Target, a CENP-V/GFA domain-containing protein from Rhodobacterales: MSDMIQGRCHCGMVTFEVSRPEFAVRCNCSICRRYAATWAHCPPNEGRILTGEDHVTSYSWGDHLIDFHACKTCGCVTHWGPGSAADQDRFAVNLNMADPAALHGLRIRRFDGAESWEFLD

Starting nanobody: ELQLVESGGGLVQAGGSLTVSCAASGFTFSNPPSGWSRQAPGKERELVAGIFSDGRTLYADTVKGRFTISRDNAKNTLYLQMNSLKPEDTAMYYCARMLHDGLFWEFAAYWGQGTQVTVSG

Backbone model:
């Protein structure tokens, strides 16, 4: 796929590829501002974790509909995916794991998850 | 199975009031982040109101002071009370259950099929 973005955690144990999204998202909600993540939200089958799915520590709360995953070795937050209660296969990767050159020209939008639930741009 | 079913839509005269509701089934978290969006013909879906896990609410500027979101966690039901309705409020109204507080809800929510509200002048 000529339009795939590759990513890896700092130590290389967790890797992914995703189709280039129309835009990526930086959200200011409580968890996202702490992770400082740049999310590429992947419809089913437009991305996958290539290596290291079993090399993560995971965090979930509330309805447990999603899990946030971080590499057990280097601590990078690489992706989130379906939690134990989910019946959908929604998934996002943290594009901070990609080389900056791979993100050239990608629109990055700020989402106000903390207050208005609207894009700021 | 996780489901959201809206009801209570209909035809109402301008200046009138209407309550729409959304019954959730299969979800177990008692304080789910939830919201209402609407889509008029030929327009993009827009957020109307939201309620956080902690009970804080938010409203689009176009409905502030006229609409009230609430939830009854014992019945797993979300409500939108709409007062002082205007013809421009005519839209299909969709409820949402967010995967968690503050994520980009257009991607990260469960949606119902919608209930039509039509406001005649």
């Amino acid at each position: 796929m000529s339009d795939m973005i590759q990513g890896r955690c700092h130590c290389g144990m967790v890797t992914f590829e995703v189709s280039r999204p129309e835009f990526a998202v930086r959200c200011n909600c409580s968890i996202c501002r702490r992770y400082a993540a740049t999310w590429a939200h992947c419809p089913p089958n437009e991305g996958r974790i290539l290596t290291g799915e079993d090399h993560v520590t995971s965090y979930s709360w509330g309805d447990h509909l999603i899990d946030f995953h971080a590499c057990k070795t280097c601590g990078c937050v690489t992706h989130w995916g379906p939690g134990s209660a989910a019946d959908q296969d929604r998934f996002a990767v943290n594009l901070n794991m990609a080389d900056p050159a791979a993100l050239h020209g990608l629109r990055i939008r700020r989402f106000d998850g903390a207050e208005s639930w609207e894009f700021l741009d | 199975e996780l489901q959201l079913v809206e009801s209570g839509g209909g035809l109402v005269q301008a200046g009138g009031s209407l309550t729409v509701s959304c019954a959730a089934s299969g979800f177990t978290f008692s304080n789910p982040p939830s919201g209402w969006s609407r889509q008029a013909p030929g327009k993009e879906r827009e957020l109307v109101a939201g309620i956080f896990s902690d009970g804080r609410t938010l409203y689009a500027d176009t409905v502030k002071g006229r609409f009230t979101i609430s939830r009854d966690n014992a019945k797993n039901t979300l409500y939108l009370q709409m007062n002082s309705l205007k013809p421009e409020d005519t839209a299909m109204y969709y409820c949402a259950r967010m995967l968690h507080d503050g994520l980009f809800w257009e991607f990260a929510a469960y949606w119902g099929q919608g209930t039509q509200v039509t406001v005649s002048g």

The nanobody's CDR3 loop lies across target Trp61, Ile66, Trp80, Arg90 and Phe111, while CDR2 meets the target loop from Ala114 to Trp117. Numbering is sequential along each chain, not an antibody scheme. All structures and outcomes here are computed, not measured.

Each design is compared with the baseline, the best design so far. Mutated residues belong to the nanobody, and the residues they touch belong to the target.

## Design 1

Q: In CDR3, His100 touches target Trp61 and Ile66, and Leu103 touches Trp80. What does His100Ser + Leu103Pro do?

A: The predicted effect is negative. Those contacts survive and Pro103 adds others, but nanobody Trp105 loses its hydrogen bond to the target Trp117 backbone. Proline may distort the loop.

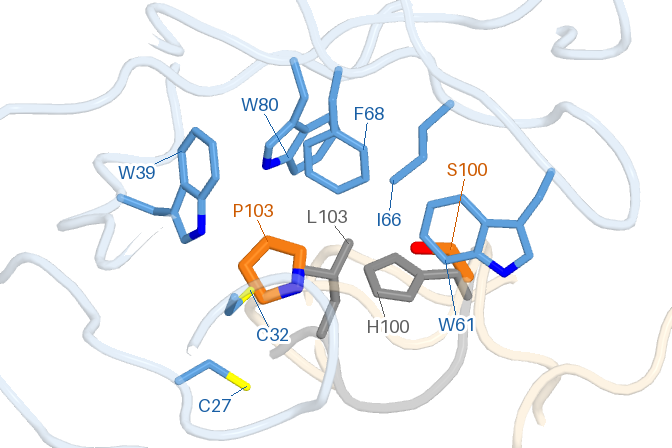
His100Ser + Leu103Pro near target Trp61, Ile66 and Trp80, with old side chains gray, new ones orange and target residues blue. The close-ups each come from a single predicted structure, whose polar contacts are dashed; only those that persist from model to model count as bonds in the text.

## Design 2

Q: With the same starting contacts, how does His100Lys + Leu103Thr fare?

A: The predicted effect is strongly negative, and no reliable pose emerges. Charged and polar side chains may suit this hydrophobic patch poorly.

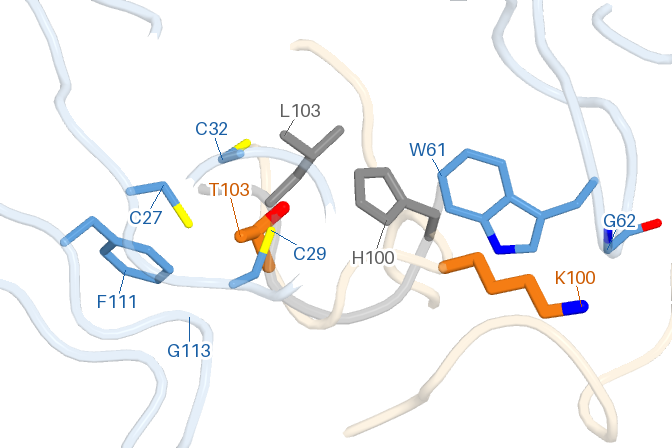
His100Lys + Leu103Thr laid onto the earlier pose, near target Cys32 and Trp61.

## Design 3

Q: CDR1's Ser34 grazes target Trp117. CDR3's Phe107 contacts His41, Cys42, Trp80 and Arg90. What about Ser34Leu + Phe107Trp?

A: The prediction is strongly negative. The nanobody cannot be placed with confidence, perhaps because one or both larger side chains lack room.

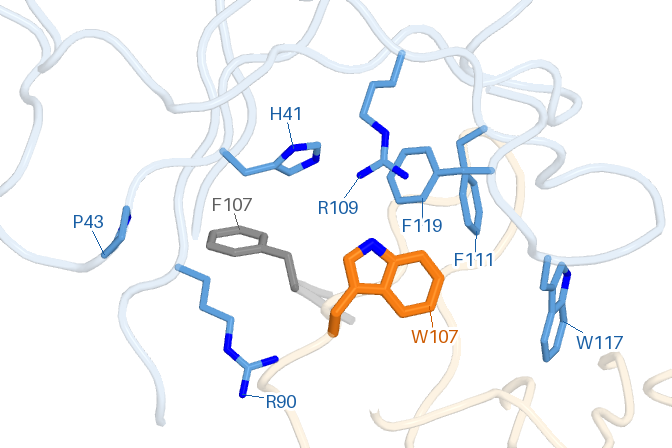
Phe107Trp laid onto the earlier pose, near target His41 and Arg90.

## Design 4

Q: CDR1's Phe27 rests on target Leu65, and CDR2's Phe52 on Ala114, Glu115 and Trp117. What follows from Phe27Trp + Phe52His?

A: The predicted effect is positive, and this becomes the baseline. Trp27 still touches Leu65. His52 stays against Trp117 and hydrogen-bonds to the Glu115 backbone. That bond, impossible for a phenylalanine ring, may help, though neither mutation is tested alone.

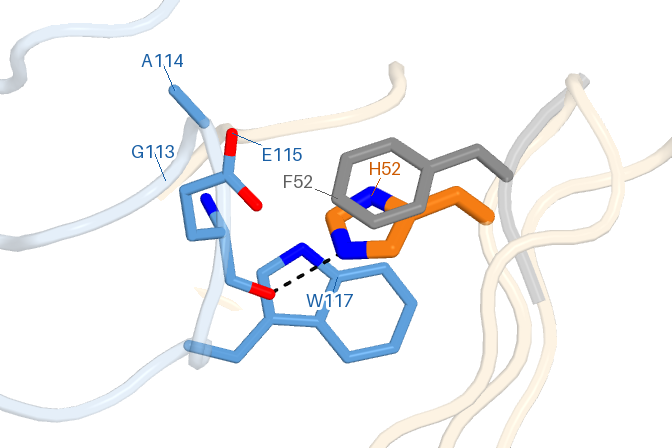
Phe52His beside target Glu115 and Trp117.

## Design 5

Q: CDR1's Pro33 contacts target Trp117, while CDR3's Asp101 skims Cys29, Gly113 and Trp117. How does Pro33Leu + Asp101Glu compare?

A: It has a strongly negative predicted effect. Local contacts change little and offer no clear explanation, although the backbone of nanobody Ala109 loses its hydrogen bond to target Arg90.

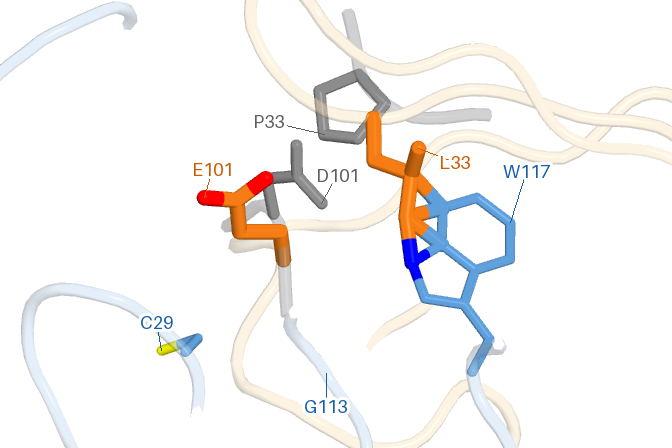
Pro33Leu + Asp101Glu near target Cys29 and Trp117.

## Design 6

Q: His100 lies against target Trp61 and Ile66, with Asp101 near Cys29. What does His100Phe + Asp101Glu bring?

A: The predicted effect is negative. Phe100 additionally reaches target Cys29, Ile31, Cys32, Phe68 and Trp80, and Glu101 meets Cys29. Losses elsewhere, including nanobody Phe29's contact with target Asp63, may offset this.

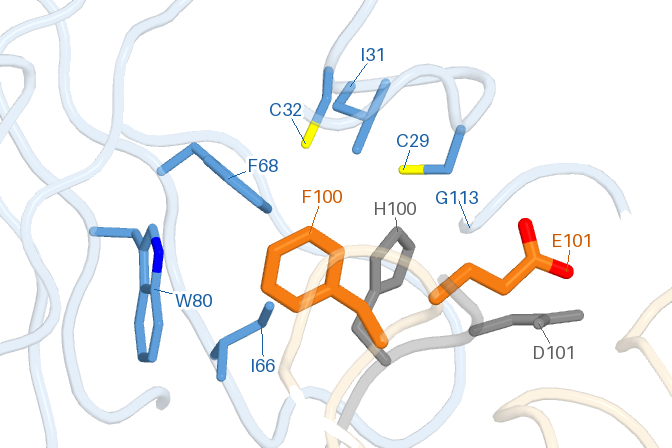
His100Phe + Asp101Glu among target Cys29, Ile66 and Phe68.

## Design 7

Q: Asp101 makes only glancing contacts, while CDR3's Phe104 touches target Phe23, His41, Phe111 and Phe119. What about Asp101Glu + Phe104Pro?

A: The prediction comes out negative. Glu101 remains peripheral, and Pro104 trades Phe23 for Val25. Nanobody Phe107 leaves target Cys42 and Trp80, suggesting a shifted loop.

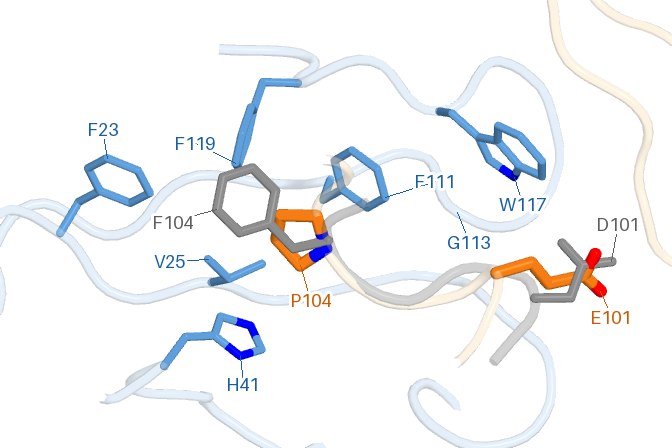
Asp101Glu + Phe104Pro near target Val25, Phe111 and Phe119.

## Design 8

Q: CDR2's Leu58 touches target Ser116 and Trp117, and His100 touches Trp61 and Ile66. How does Leu58Trp + His100Trp fare?

A: Its predicted effect is strongly negative, with no dependable pose. Tryptophan may be too bulky at either site.

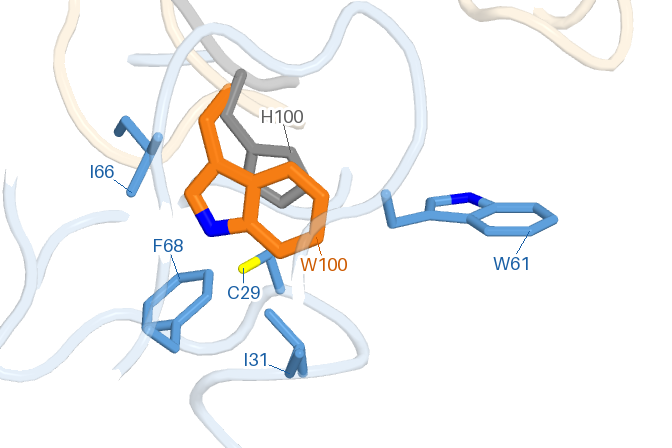
His100Trp near target Trp61, Ile66 and Phe68.

## Design 9

Q: His100 still meets target Trp61 and Ile66, and Phe104 the aromatic patch around Phe111. What happens with His100Phe + Phe104Pro?

A: The predicted effect is positive, and both mutations join the baseline. Phe100 nestles among target Cys29, Ile31, Cys32, Ile66, Phe68 and Trp80, while Pro104 keeps Phe111 and Phe119. Phenylalanine plausibly fills this hydrophobic pocket better than histidine, with proline shaping the loop. Each loses when paired with Asp101Glu instead, so context seems to matter.

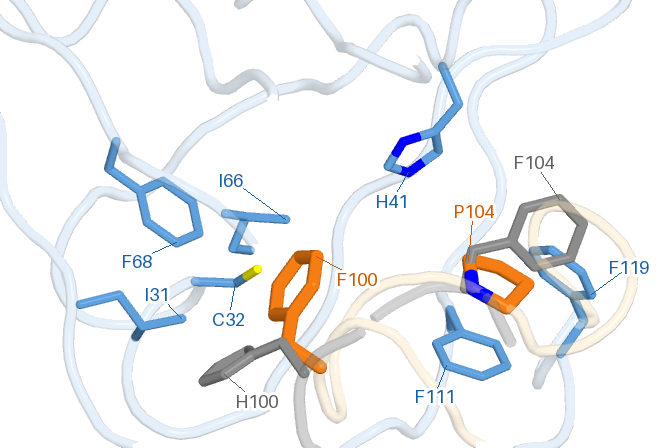
His100Phe + Phe104Pro against target Ile31, Phe68 and Phe111.

## Design 10

Q: Asp101 now touches target Cys29 and hydrogen-bonds to Trp117. Leu103 contacts His41 and Trp80. What does Asp101Glu + Leu103Glu do?

A: A positive predicted effect makes this the baseline. Glu101 touches target Cys29 and Gly113, and Glu103 forms a salt bridge with Arg90. Pairing opposite charges may repay the lost packing, though the mutations' contributions cannot be separated.

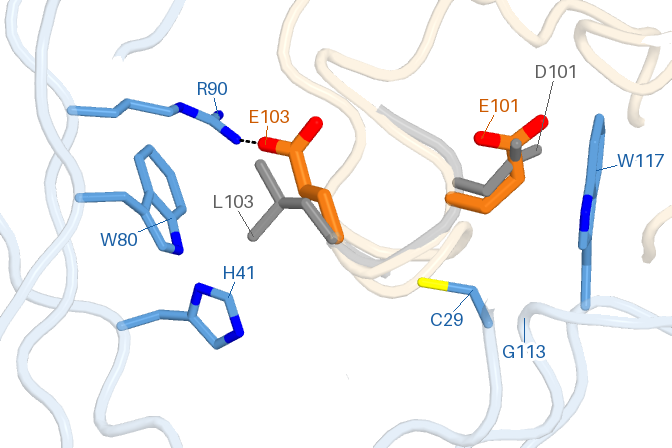
Asp101Glu + Leu103Glu near target Cys29 and Arg90.

## Design 11

Q: CDR2's Ile51 brushes target Trp117, while CDR3's Trp105 rests against it. What comes of Ile51Asn + Trp105Leu?

A: The predicted effect is negative. Asn51 stays marginal, and Leu105 leaves Trp117, merely grazing Phe111. The lost aromatic packing is a likely cost.

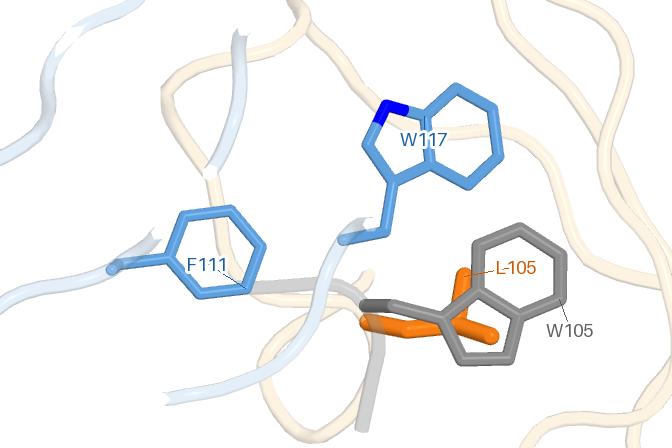
Trp105Leu beside target Phe111 and Trp117.

## Design 12

Q: CDR2's Arg56 bonds to the target Ala114 backbone and forms a salt bridge with Glu115. CDR3's Met98 touches Phe111 and Trp117. What about Arg56Tyr + Met98Val?

A: Here the predicted effect is strongly negative. Tyr56 touches Glu115 without either polar interaction, and Val98 no longer reaches Phe111. Both charge and length may matter.

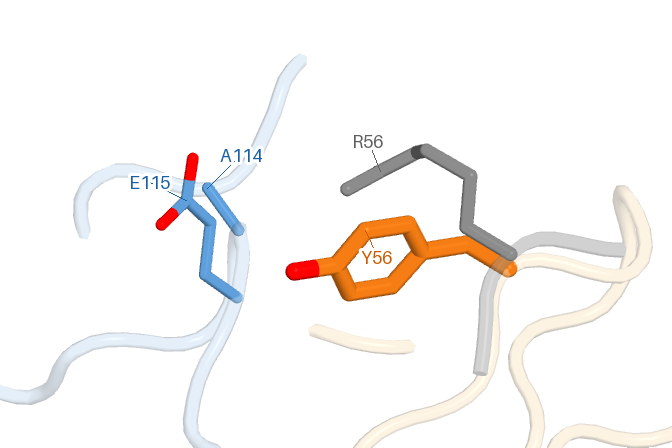
Arg56Tyr beside target Ala114 and Glu115.

## Design 13

Q: In CDR3, Leu99 contacts target Leu65, Ile66, Trp80, Gln88 and Arg90, while Gly102 skims Cys27, Cys29 and Cys32. How does Leu99Glu + Gly102Ala compare?

A: The prediction is strongly negative. Glu99 hydrogen-bonds to the target backbone from Asp63 to Ile66, but sheds most packing and approaches Asp63's negative charge, which probably repels it. Ala102 adds little contact.

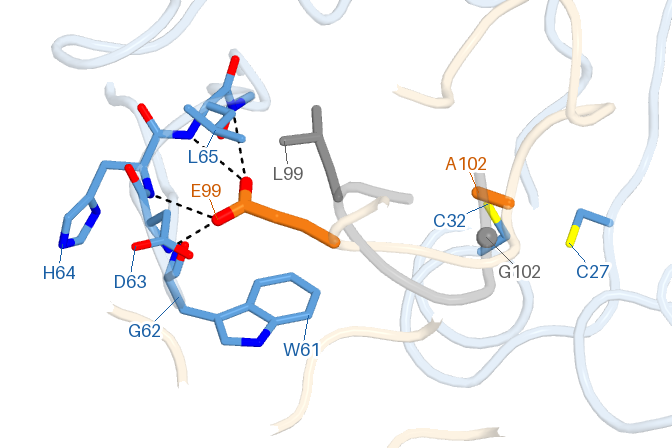
Leu99Glu + Gly102Ala near target Cys32, Asp63 and Leu65, with the old binder laid onto the new pose.

## Design 14

Q: His52 hydrogen-bonds to target Trp117 and the Glu115 backbone, and Glu103 pairs with Arg90. What does His52Arg + Glu103Thr do?

A: The predicted effect is negative. Arg52 gains a salt bridge with Glu115 but drops the Trp117 hydrogen bond. Thr103 touches His41 and gives up the Arg90 bridge. These losses may outweigh the gains.

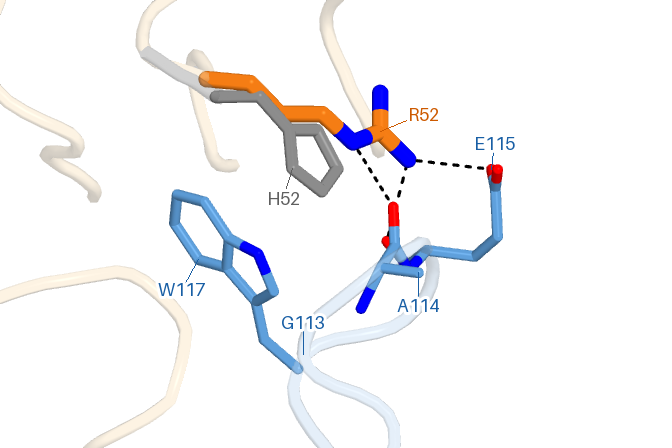
His52Arg beside target Glu115 and Trp117.

## Design 15

Q: Glu101 touches target Cys29 and Gly113, and Glu103 bridges to Arg90. What follows from Glu101Leu + Glu103Thr?

A: The predicted effect is strongly negative, leaving no trustworthy pose. Both designs replacing Glu103 lose, which fits a useful salt bridge without isolating it.

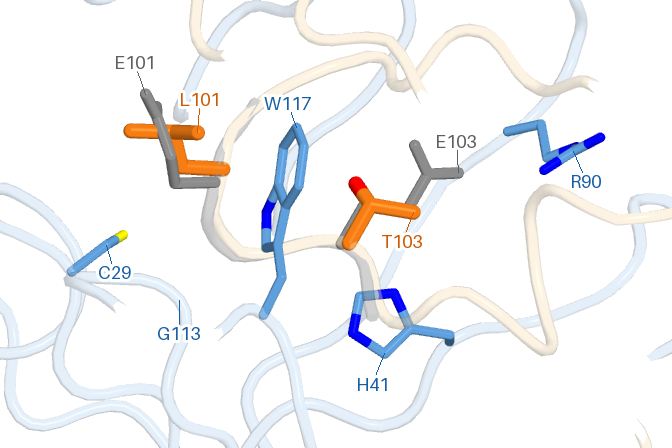
Glu101Leu + Glu103Thr near target Cys29 and Arg90.

## Design 16

Q: Leu99 reaches from target Leu65 to Trp80 and Gln88, and Phe107 now touches Phe23. How does Leu99Ile + Phe107Leu fare?

A: The prediction is negative. Ile99 loses Trp80 and Gln88, while Leu107 loses Phe23 but keeps its backbone bond to Arg90. Shape seems to count alongside hydrophobicity.

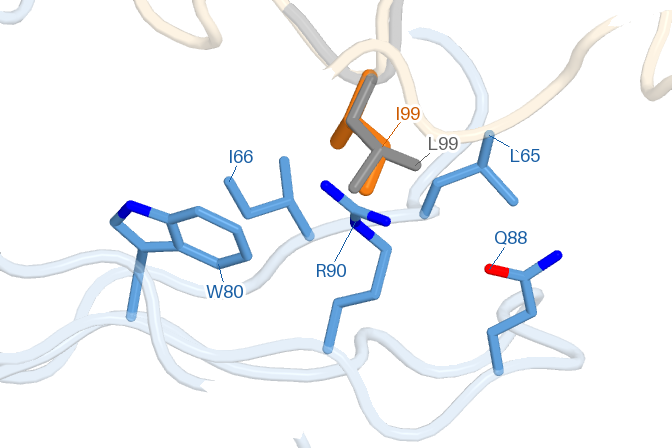
Leu99Ile among target Leu65, Trp80 and Gln88.

## Design 17

Q: Phe100 fills the pocket around target Phe68, and CDR3's Tyr110 hydrogen-bonds to Asp87. What does Phe100Val + Tyr110Lys bring?

A: The predicted effect is strongly negative. Val100 retains only Ile66, probably being too small for the pocket. Lys110 finds no stable partner, despite Asp87's opposite charge.

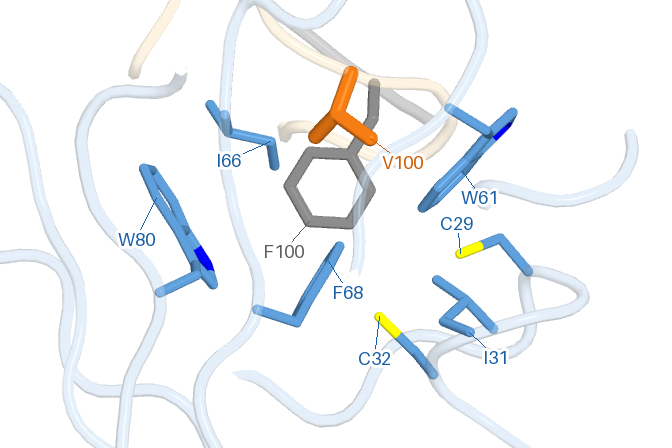
Phe100Val among target Ile66, Phe68 and Trp80.

## What the target wants

Design 10 is the best overall, predicted to be far better than the start. It carries Phe27Trp + Phe52His + His100Phe + Asp101Glu + Leu103Glu + Phe104Pro.

Its sequence: ELQLVESGGGLVQAGGSLTVSCAASGWTFSNPPSGWSRQAPGKERELVAGIHSDGRTLYADTVKGRFTISRDNAKNTLYLQMNSLKPEDTAMYYCARMLFEGEPWEFAAYWGQGTQVTVSG

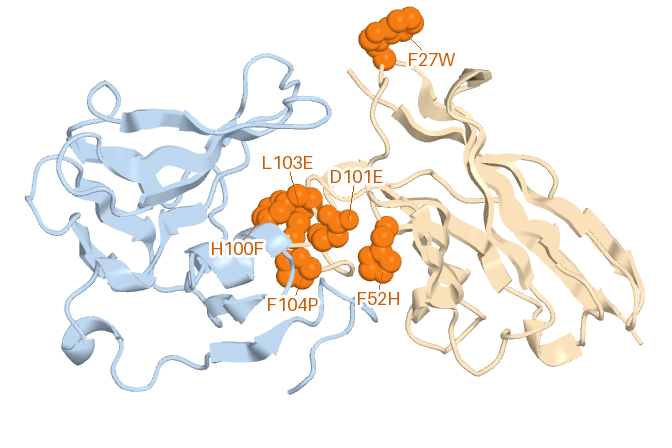
The final complex, with the target pale blue, the nanobody pale orange and mutated side chains as orange spheres.

Because mutations come in pairs, preferences at single positions are inferences. In CDR3, the predictions favor Leu99 against target Leu65 and Trp80, Phe100 in the pocket around target Phe68, and, alongside Phe100, compact Pro104 against target Phe111 and Phe119. They also favor an acidic residue at 103 facing target Arg90, and Tyr110 bonding to target Asp87.

Around target Ala114 to Trp117, they favor a hydrogen-bonding histidine at nanobody position 52, a positive arginine at 56, a long methionine at 98 and an aromatic tryptophan at 105.

The predictions argue against negative charge at 99, smaller side chains at 100 or 105, giving up the salt bridges at 56 and 103, and adding bulk at 34 and 107, or 58 and 100, together.